# Substitutions in a minibinder against ribosomal RNA large subunit methyltransferase H

The target was ribosomal RNA large subunit methyltransferase H from an unclassified Candidatus Peregrinibacteria organism, and the binder was an 87-residue miniprotein.

Target sequence: MFKITLIVVGKIKKDYENLEKEFTKRIKSFADLQTIEIPEGKTNDKERNKVIEGERILTSLPNGDNAPIFITLDEHGQELNSIAFANLLNNEKNFGKGKILFVIGGPYGLSSSILNQAKMKLSLSKMTFTHQMARLFFLEQLYRAFTIIEKKTYHY

Starting binder: SKKYTPEEREKLRQELLKELEETLKELEEGGDKSNAVKNLRQILEALRADPNYFALFDDDGDPDKEMEIMLELVRFIKEDFRELQSQ

The predicted pose of the binder on its target:
Amino acid sequence: MFKITLIVVGKIKKDYENLEKEFTKRIKSFADLQTIEIPEGKTNDKERNKVIEGERILTSLPNGDNAPIFITLDEHGQELNSIAFANLLNNEKNFGKGKILFVIGGPYGLSSSILNQAKMKLSLSKMTFTHQMARLFFLEQLYRAFTIIEKKTYHY
Amino acid sequence: SKKYTPEEREKLRQELLKELEETLKELEEGGDKSNAVKNLRQILEALRADPNYFALFDDDGDPDKEMEIMLELVRFIKEDFRELQSQ
């Protein structure tokens, strides 16, 4: 079964919990989705927090030759529309390792060490979102990509 | 799982149209040219053209639930954008 690992920093905003659960449930009908929640750094120094969070993310990454393709979500990354994102997933499912890892940073973004290790930086929207909305929007876009792969009408 | 009367469904549709129009206007006036804005614009146009737009989903989905989900998501997007603009 196609495997997706999603590493996120911090807890989701309470207001977003119901939609997150709904999209997560829908995605699980298409793929084995695992979410790893990394605690936010809790110092007064934003850059220190990014480093702490980066170290926690690195500890959670799989190692070895069979590790999934590692993709960071970043508003300044390569922009893919919904069709291009669906193609990325479908190619990895059918012609790749059958597993992808996505990382979404906390409020201050990802450390440079994490960004430099990613195979690609991905943007699903050039809109500037809080990290909470970016996480929720990613789940909706991931679900949409699967409906496109399955030729279902979850329209643009 | 709530069942909607036709009148309640039309009221929900009108509310979604209004929220999409307001949210898209704010995002576009803020200079957002992203694919996400384009996708929301396409949804608005499709919903204007066909009141039964969400009934086209093949997943044994509930069109009323799909409208509720989209309405809630669009409201969250608008709130997030306004919060960022006020900072």

The site combined a helical surface, including target Leu19, Phe23, Met133 and Glu140, with loops around target Glu79 and Thr130. The binder approached it mainly through helices 2 and 4. Every structure and binding effect described here was computed, not measured. Each variant was built on and compared with the baseline, the best design up to that point.

## I69V and D80S

Binder Ile69 lay against target Leu19, Glu22 and Phe23, while Asp80 hydrogen-bonded to the side chain and backbone of target Thr130. With I69V and D80S, the binder was expected to bind far less tightly. No reliable pose emerged. Serine may have been too short to replace the aspartate, though the substitutions were not separated.

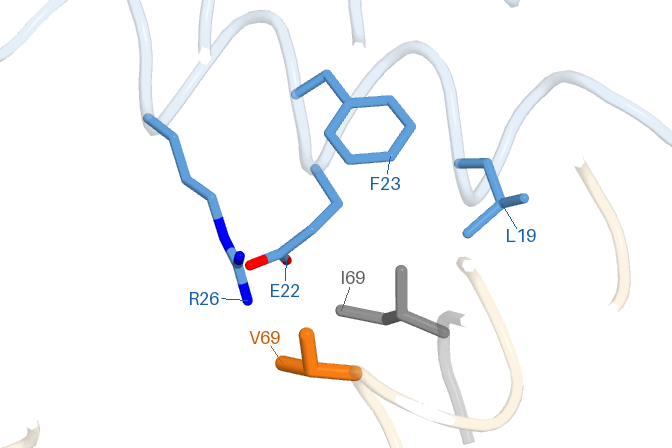
I69V overlaid on the earlier pose near target Leu19, Glu22 and Phe23, with the old side chain gray, the new one orange and target residues blue. These views use one predicted model apiece and draw its polar contacts as dashes; a bond that most other predictions lack is treated as absent in the text.

## S34Q, N35H and I69H

Binder Ser34 touched target Ser125, Asn35 made a backbone hydrogen bond with target Glu79, and Ile69 covered target Leu19 and Phe23. The variant's affinity was estimated to be far below the baseline's. Its placement was uncertain, but polar histidine plausibly suited the hydrophobic patch less than isoleucine.

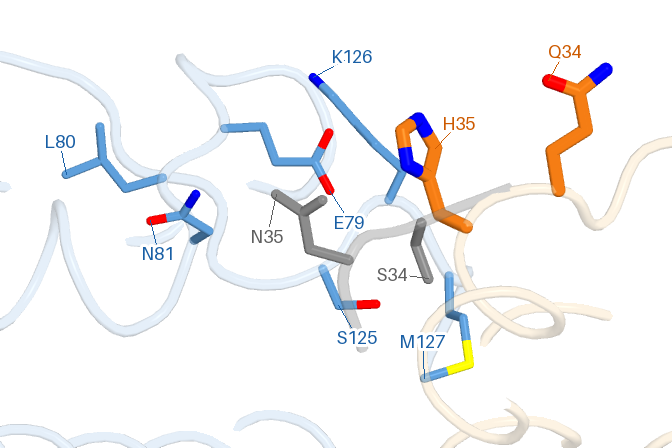
N35H and S34Q overlaid on the earlier pose near target Glu79, Asn81 and Ser125.

## A36L, I69Q and D80M

Binder Ala36 touched target Phe137, Ile69 met target Leu19 and Phe23, and Asp80 held target Thr130. The predicted result was a large setback, with no dependable pose. Leucine may have crowded its site, and methionine could not reproduce the aspartate's hydrogen bonds.

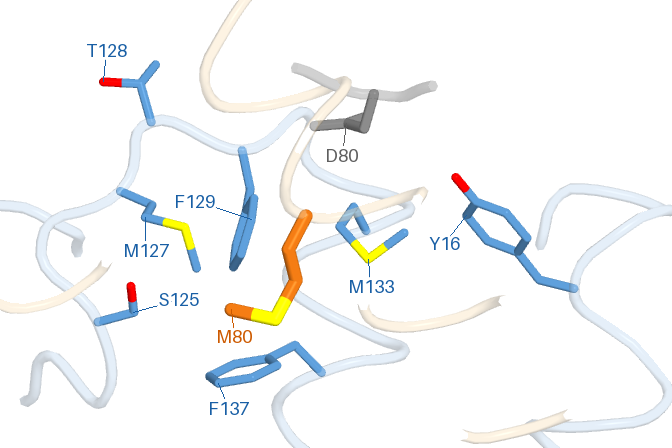
D80M overlaid on the earlier pose near target Thr128, Phe129 and Met133.

## I43K and E72L

Binder Ile43 rested on target Tyr156, and Glu72 on target Leu19. The binder bearing I43K and E72L was predicted to stick far worse than the baseline. It could not be placed reliably, although repulsion between the lysine and nearby target Arg144 was one possible cause.

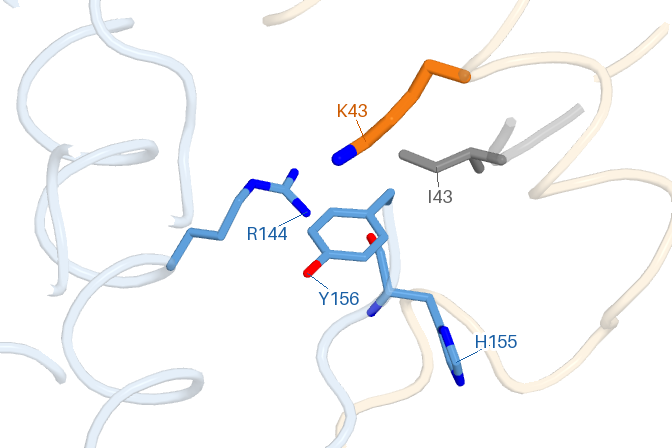
I43K overlaid on the earlier pose near target Arg144, His155 and Tyr156.

## E72W, L73R and D80V

Binder Glu72 and Leu73 shared target Leu19, Leu73 also reached target Leu136 and Glu140, and Asp80 bonded to target Thr130. Given these substitutions, the model expected greatly diminished binding. The pose was unresolved. Arginine's charge may have been costly among the hydrophobic residues, even with a glutamate nearby.

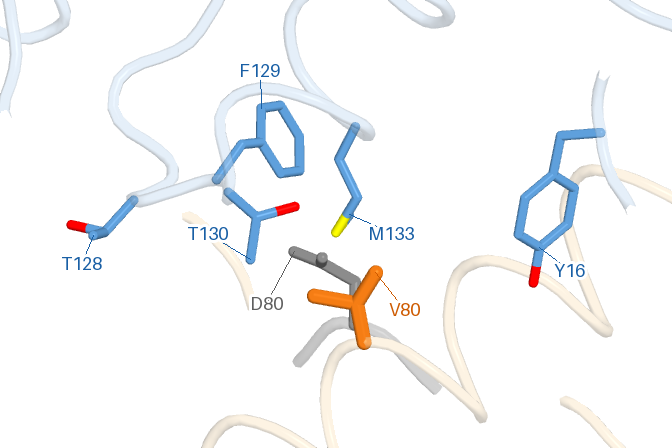
D80V near target Phe129, Thr130 and Met133.

## N35P, D59E and D80V

Binder Asn35 bonded to target Glu79, Asp59 formed a salt bridge with target Lys152, and Asp80 engaged target Thr130. The variant's modelled engagement faded sharply, leaving no trustworthy pose. Proline and valine both lack hydrogen-bonding side chains, which may have mattered beside the target's loops.

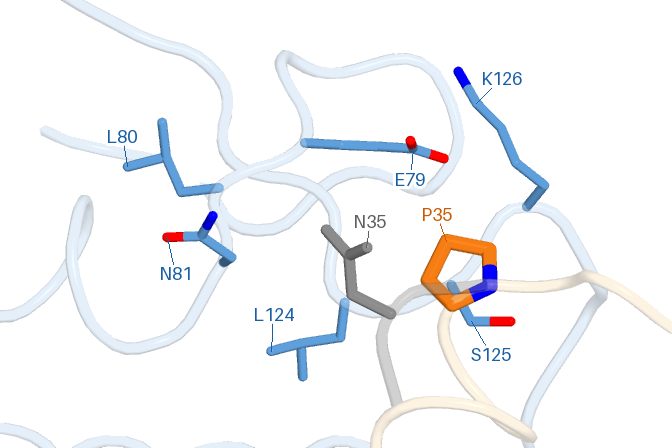
N35P near target Glu79, Asn81 and Ser125.

## L27D, K65L and L73Q

Binder Leu27 had no consistent target partner, Lys65 paired with target Glu22, and Leu73 met target Leu19, Leu136 and Glu140. With these substitutions, the binder was expected to bind much less tightly. No convincing complex formed. Losing a salt bridge and making two hydrophobic positions polar could each have contributed.

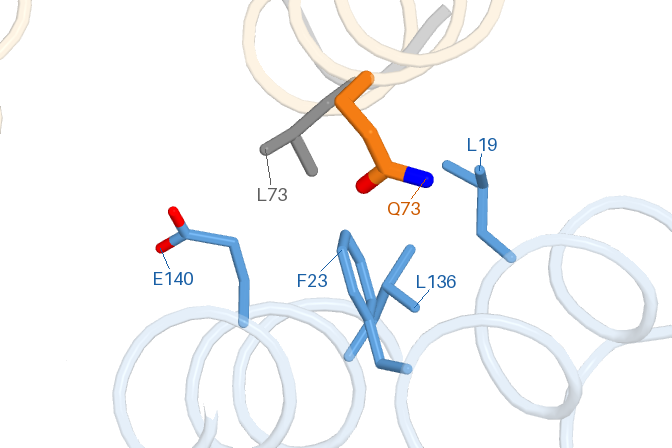
L73Q overlaid on the earlier pose near target Leu19, Leu136 and Glu140.

## D32I, N35K and I77V

Binder Asp32 touched target Met127, Asn35 sat by target Glu79 and Asn81, and Ile77 leaned on target Met133. Affinity was estimated to be much lower than the baseline's. With the pose uncertain, contacts could not explain the loss.

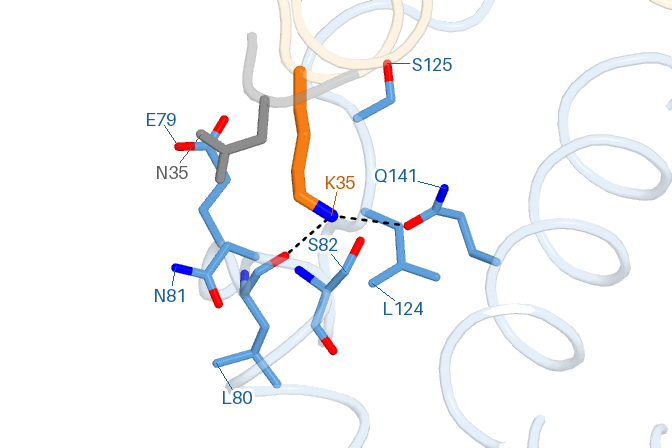
N35K near target Glu79, Asn81 and Ser125.

## N35P, Y53N and E72P

Binder Asn35 bonded to target Glu79, Tyr53 grazed target His155 and Tyr156, and Glu72 touched target Leu19. The prediction was a major setback, without a credible pose. Proline lacks a backbone amide hydrogen and may have disrupted helix 4.

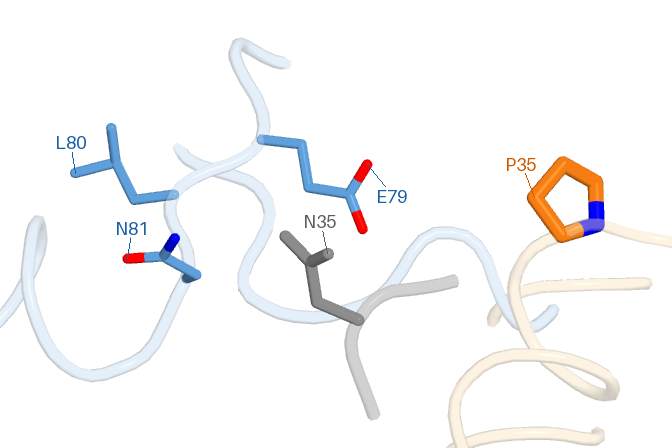
N35P overlaid on the earlier pose near target Glu79, Leu80 and Asn81.

## Y53L and E72V

Binder Tyr53 only brushed target His155 and Tyr156, and Glu72 lay beside target Leu19. This binder was predicted to stick far worse than the baseline and found no secure placement. The modest original contacts did not explain so large a drop.

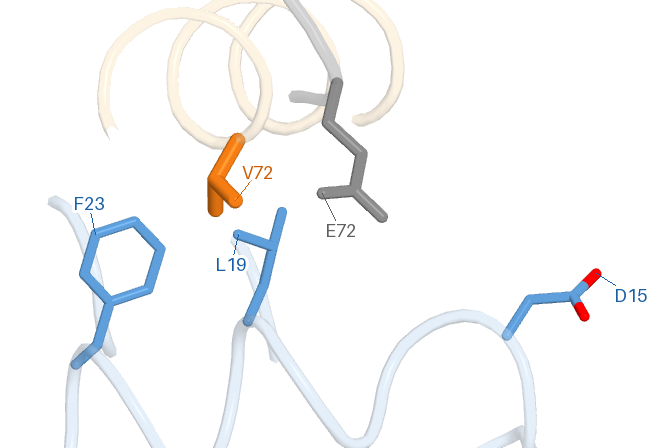
E72V overlaid on the earlier pose near target Asp15, Leu19 and Phe23.

## N35S and F57Y

Binder Asn35 contacted target Glu79 and Asn81, and Phe57 rested against target Thr153 and Tyr154. Given N35S and F57Y, the model expected strongly diminished binding. Both substitutions were chemically mild, and no reliable pose was available to show which mattered.

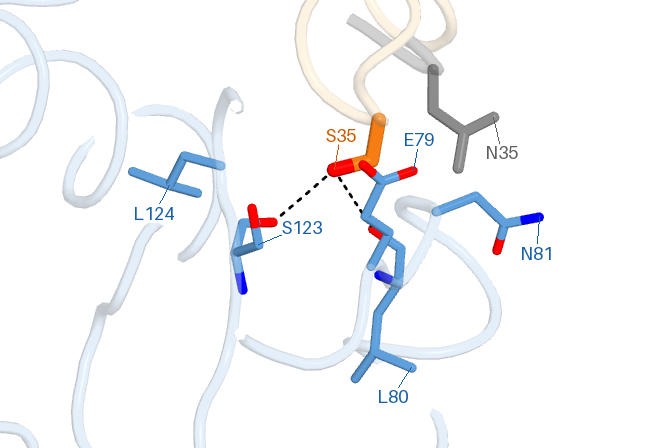
N35S near target Glu79, Leu80 and Asn81.

## E66D, M70Y and L73Y

Binder Glu66 formed a salt bridge with target Arg26, Met70 skimmed target Tyr154, and Leu73 touched target Leu19, Leu136 and Glu140. The variant's predicted engagement intensified, and it became the baseline.

Asp66 kept the salt bridge. Both tyrosines lay against target Phe23 and hydrogen-bonded to target Glu140, and Tyr73 also reached target Leu19 and Met133. Tyrosine probably suited this mixed surface because its ring covered hydrophobic side chains while its hydroxyl could satisfy the carboxylate, though no substitution was tested alone. Elsewhere, binder Asn39 and Ile43 gained contact with target Arg144, while hydrogen bonds to target Glu79 and Ser82 were lost.

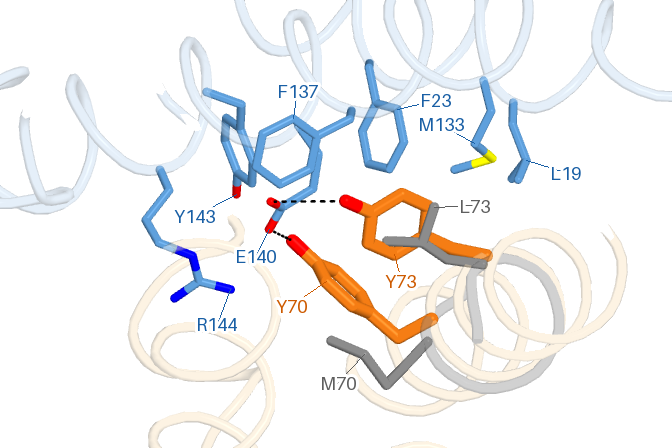
L73Y and M70Y near target Leu19, Phe23, Met133 and Glu140.

## N39Q, K65R and Y70F

Binder Asn39 hydrogen-bonded to target Glu140 and Arg144, Lys65 paired with target Glu22, and Tyr70 engaged target Phe23 and Glu140. With these substitutions, the binder was expected to bind far less tightly.

Gln39 switched to target Gln141, Arg65 made only glancing contact, and Phe70 had no lasting partner. Binder Tyr73 also lost its bond to target Glu140. The loss of polar contacts around that glutamate was a plausible cause.

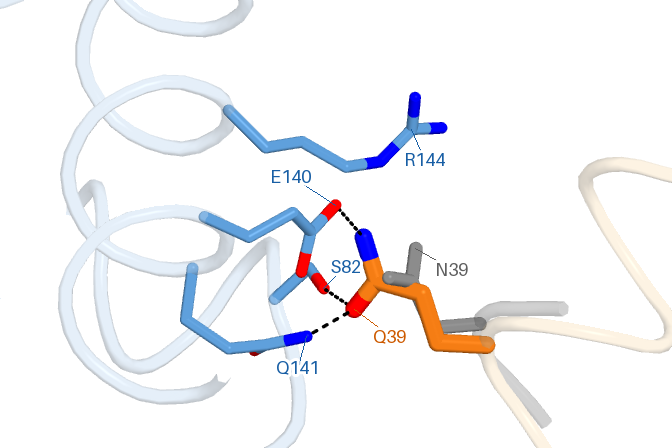
N39Q near target Glu140, Gln141 and Arg144.

## L27M, F57E and D80V

In this baseline, binder Leu27 touched target Met127, Phe57 met target Tyr143 and Thr147, and Asp80 bonded to target Thr130. The variant's affinity was estimated to be far lower.

The pose shifted. Met27 and Glu57 held no stable contacts, and Val80 lay against target Phe129 without the former hydrogen bonds. Losing both an aromatic contact and a polar anchor may have let the binder slide.

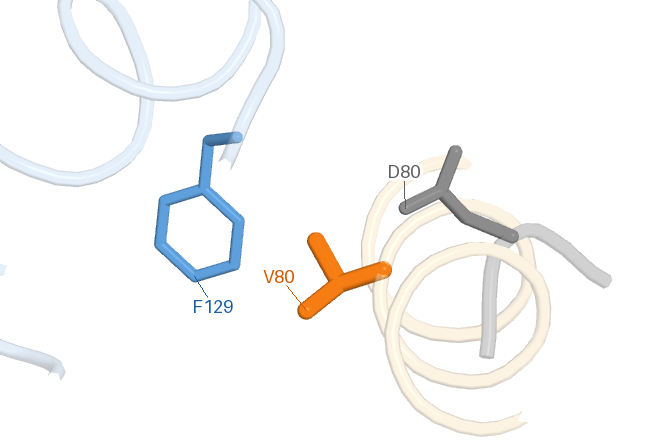
D80V near target Phe129, with the old binder overlaid on the new pose.

## I69V and F76L

Binder Ile69 contacted target Leu19, Glu22 and Phe23, and Phe76 covered target Asp15, Tyr16 and Leu19. The predicted result was a roughly neutral change, and the baseline was kept.

Val69 lost target Leu19 and Leu76 lost target Asp15, but both retained their other partners. Smaller hydrophobic residues seemed sufficient here. This also pointed toward D80S in the first variant's decline, although the baseline had since changed.

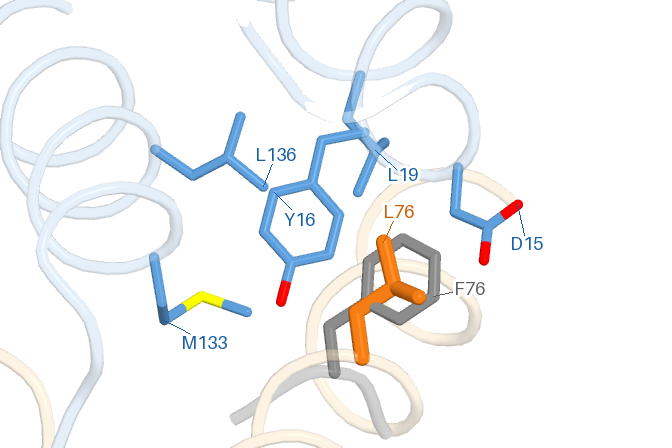
F76L near target Asp15, Tyr16 and Leu19.

## D59P and L84Q

Binder Asp59 no longer had a regular target partner, and Leu84 lay along target Thr128, Phe129 and Thr130. The binder bearing D59P and L84Q was predicted to stick better than the baseline and replaced it.

Gln84 kept those contacts and added a hydrogen bond to the backbone of target Thr128, suggesting that an amide suited this loop. Pro59 stayed clear of the target but might have stiffened its own loop, so the credit could not be assigned. Binder Asn35 and Ala36 gained hydrogen bonds to target Glu79 and Ser125, respectively, while Lys65 lost its salt bridge.

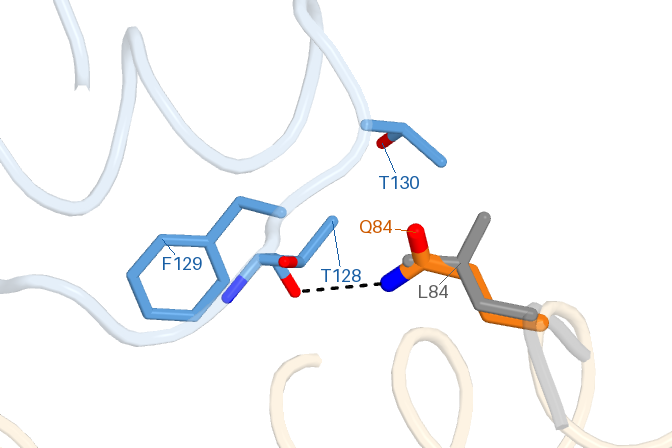
L84Q near target Thr128, Phe129 and Thr130.

## Y70W and Y73I

Both binder tyrosines touched target Phe23 and bonded to target Glu140, and Tyr73 also met target Leu19, Met133 and Phe137. Given Y70W and Y73I, the model expected greatly diminished binding, with no settled pose. Removing both hydroxyls and changing the side-chain shapes probably spoiled the fit around the glutamate.

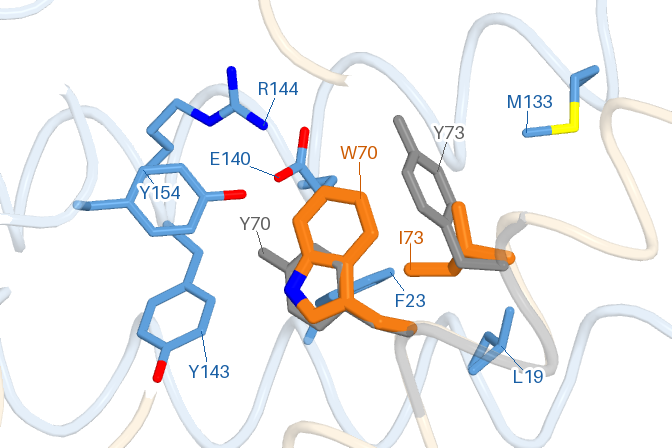
Y73I and Y70W overlaid on the earlier pose near target Phe23, Met133 and Glu140.

## What the predictions favor

The best design carried D59P, E66D, M70Y, L73Y and L84Q. It was predicted to bind far better than the start, with a confidently modelled interface.

Final binder: SKKYTPEEREKLRQELLKELEETLKELEEGGDKSNAVKNLRQILEALRADPNYFALFDPDGDPDKDMEIYLEYVRFIKEDFREQQSQ

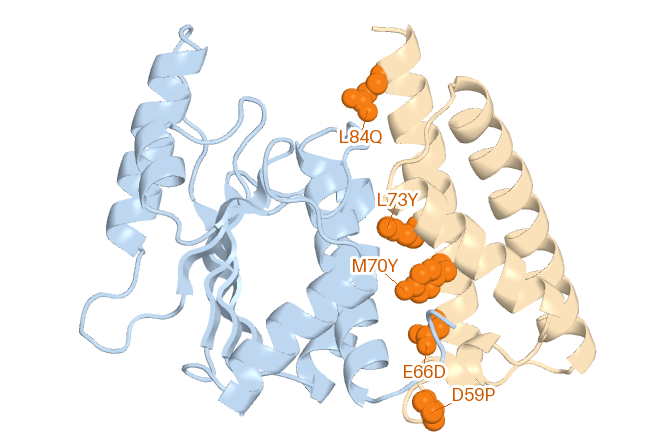
The final complex, with the target pale blue, the binder pale orange and side chains that differ from the start as orange spheres.

The predictions favored a hydrophobic helix 4 face with well-placed polar groups. Tyrosines at binder positions 70 and 73 covered target Phe23 and bonded to target Glu140. Hydrophobic residues at 69, 76 and 77 met target Leu19, Tyr16 and Met133, with smaller ones tolerated at 69 and 76. Around this center, the favored binder had an acid at 66 for target Arg26, Phe57 against target Tyr143, Asp80 for target Thr130, and Gln84 for the target Thr128 backbone. Its Asn35 bonded to the target's loops, and its Asn39 to target Ser82 and Gln141.

The predictions argued against replacing binder Asn35, Glu72 or Asp80, putting histidine or glutamine at 69, putting arginine or glutamine at 73, or removing the tyrosine hydroxyls. Every variant combined substitutions, so these single-position preferences remained inferences.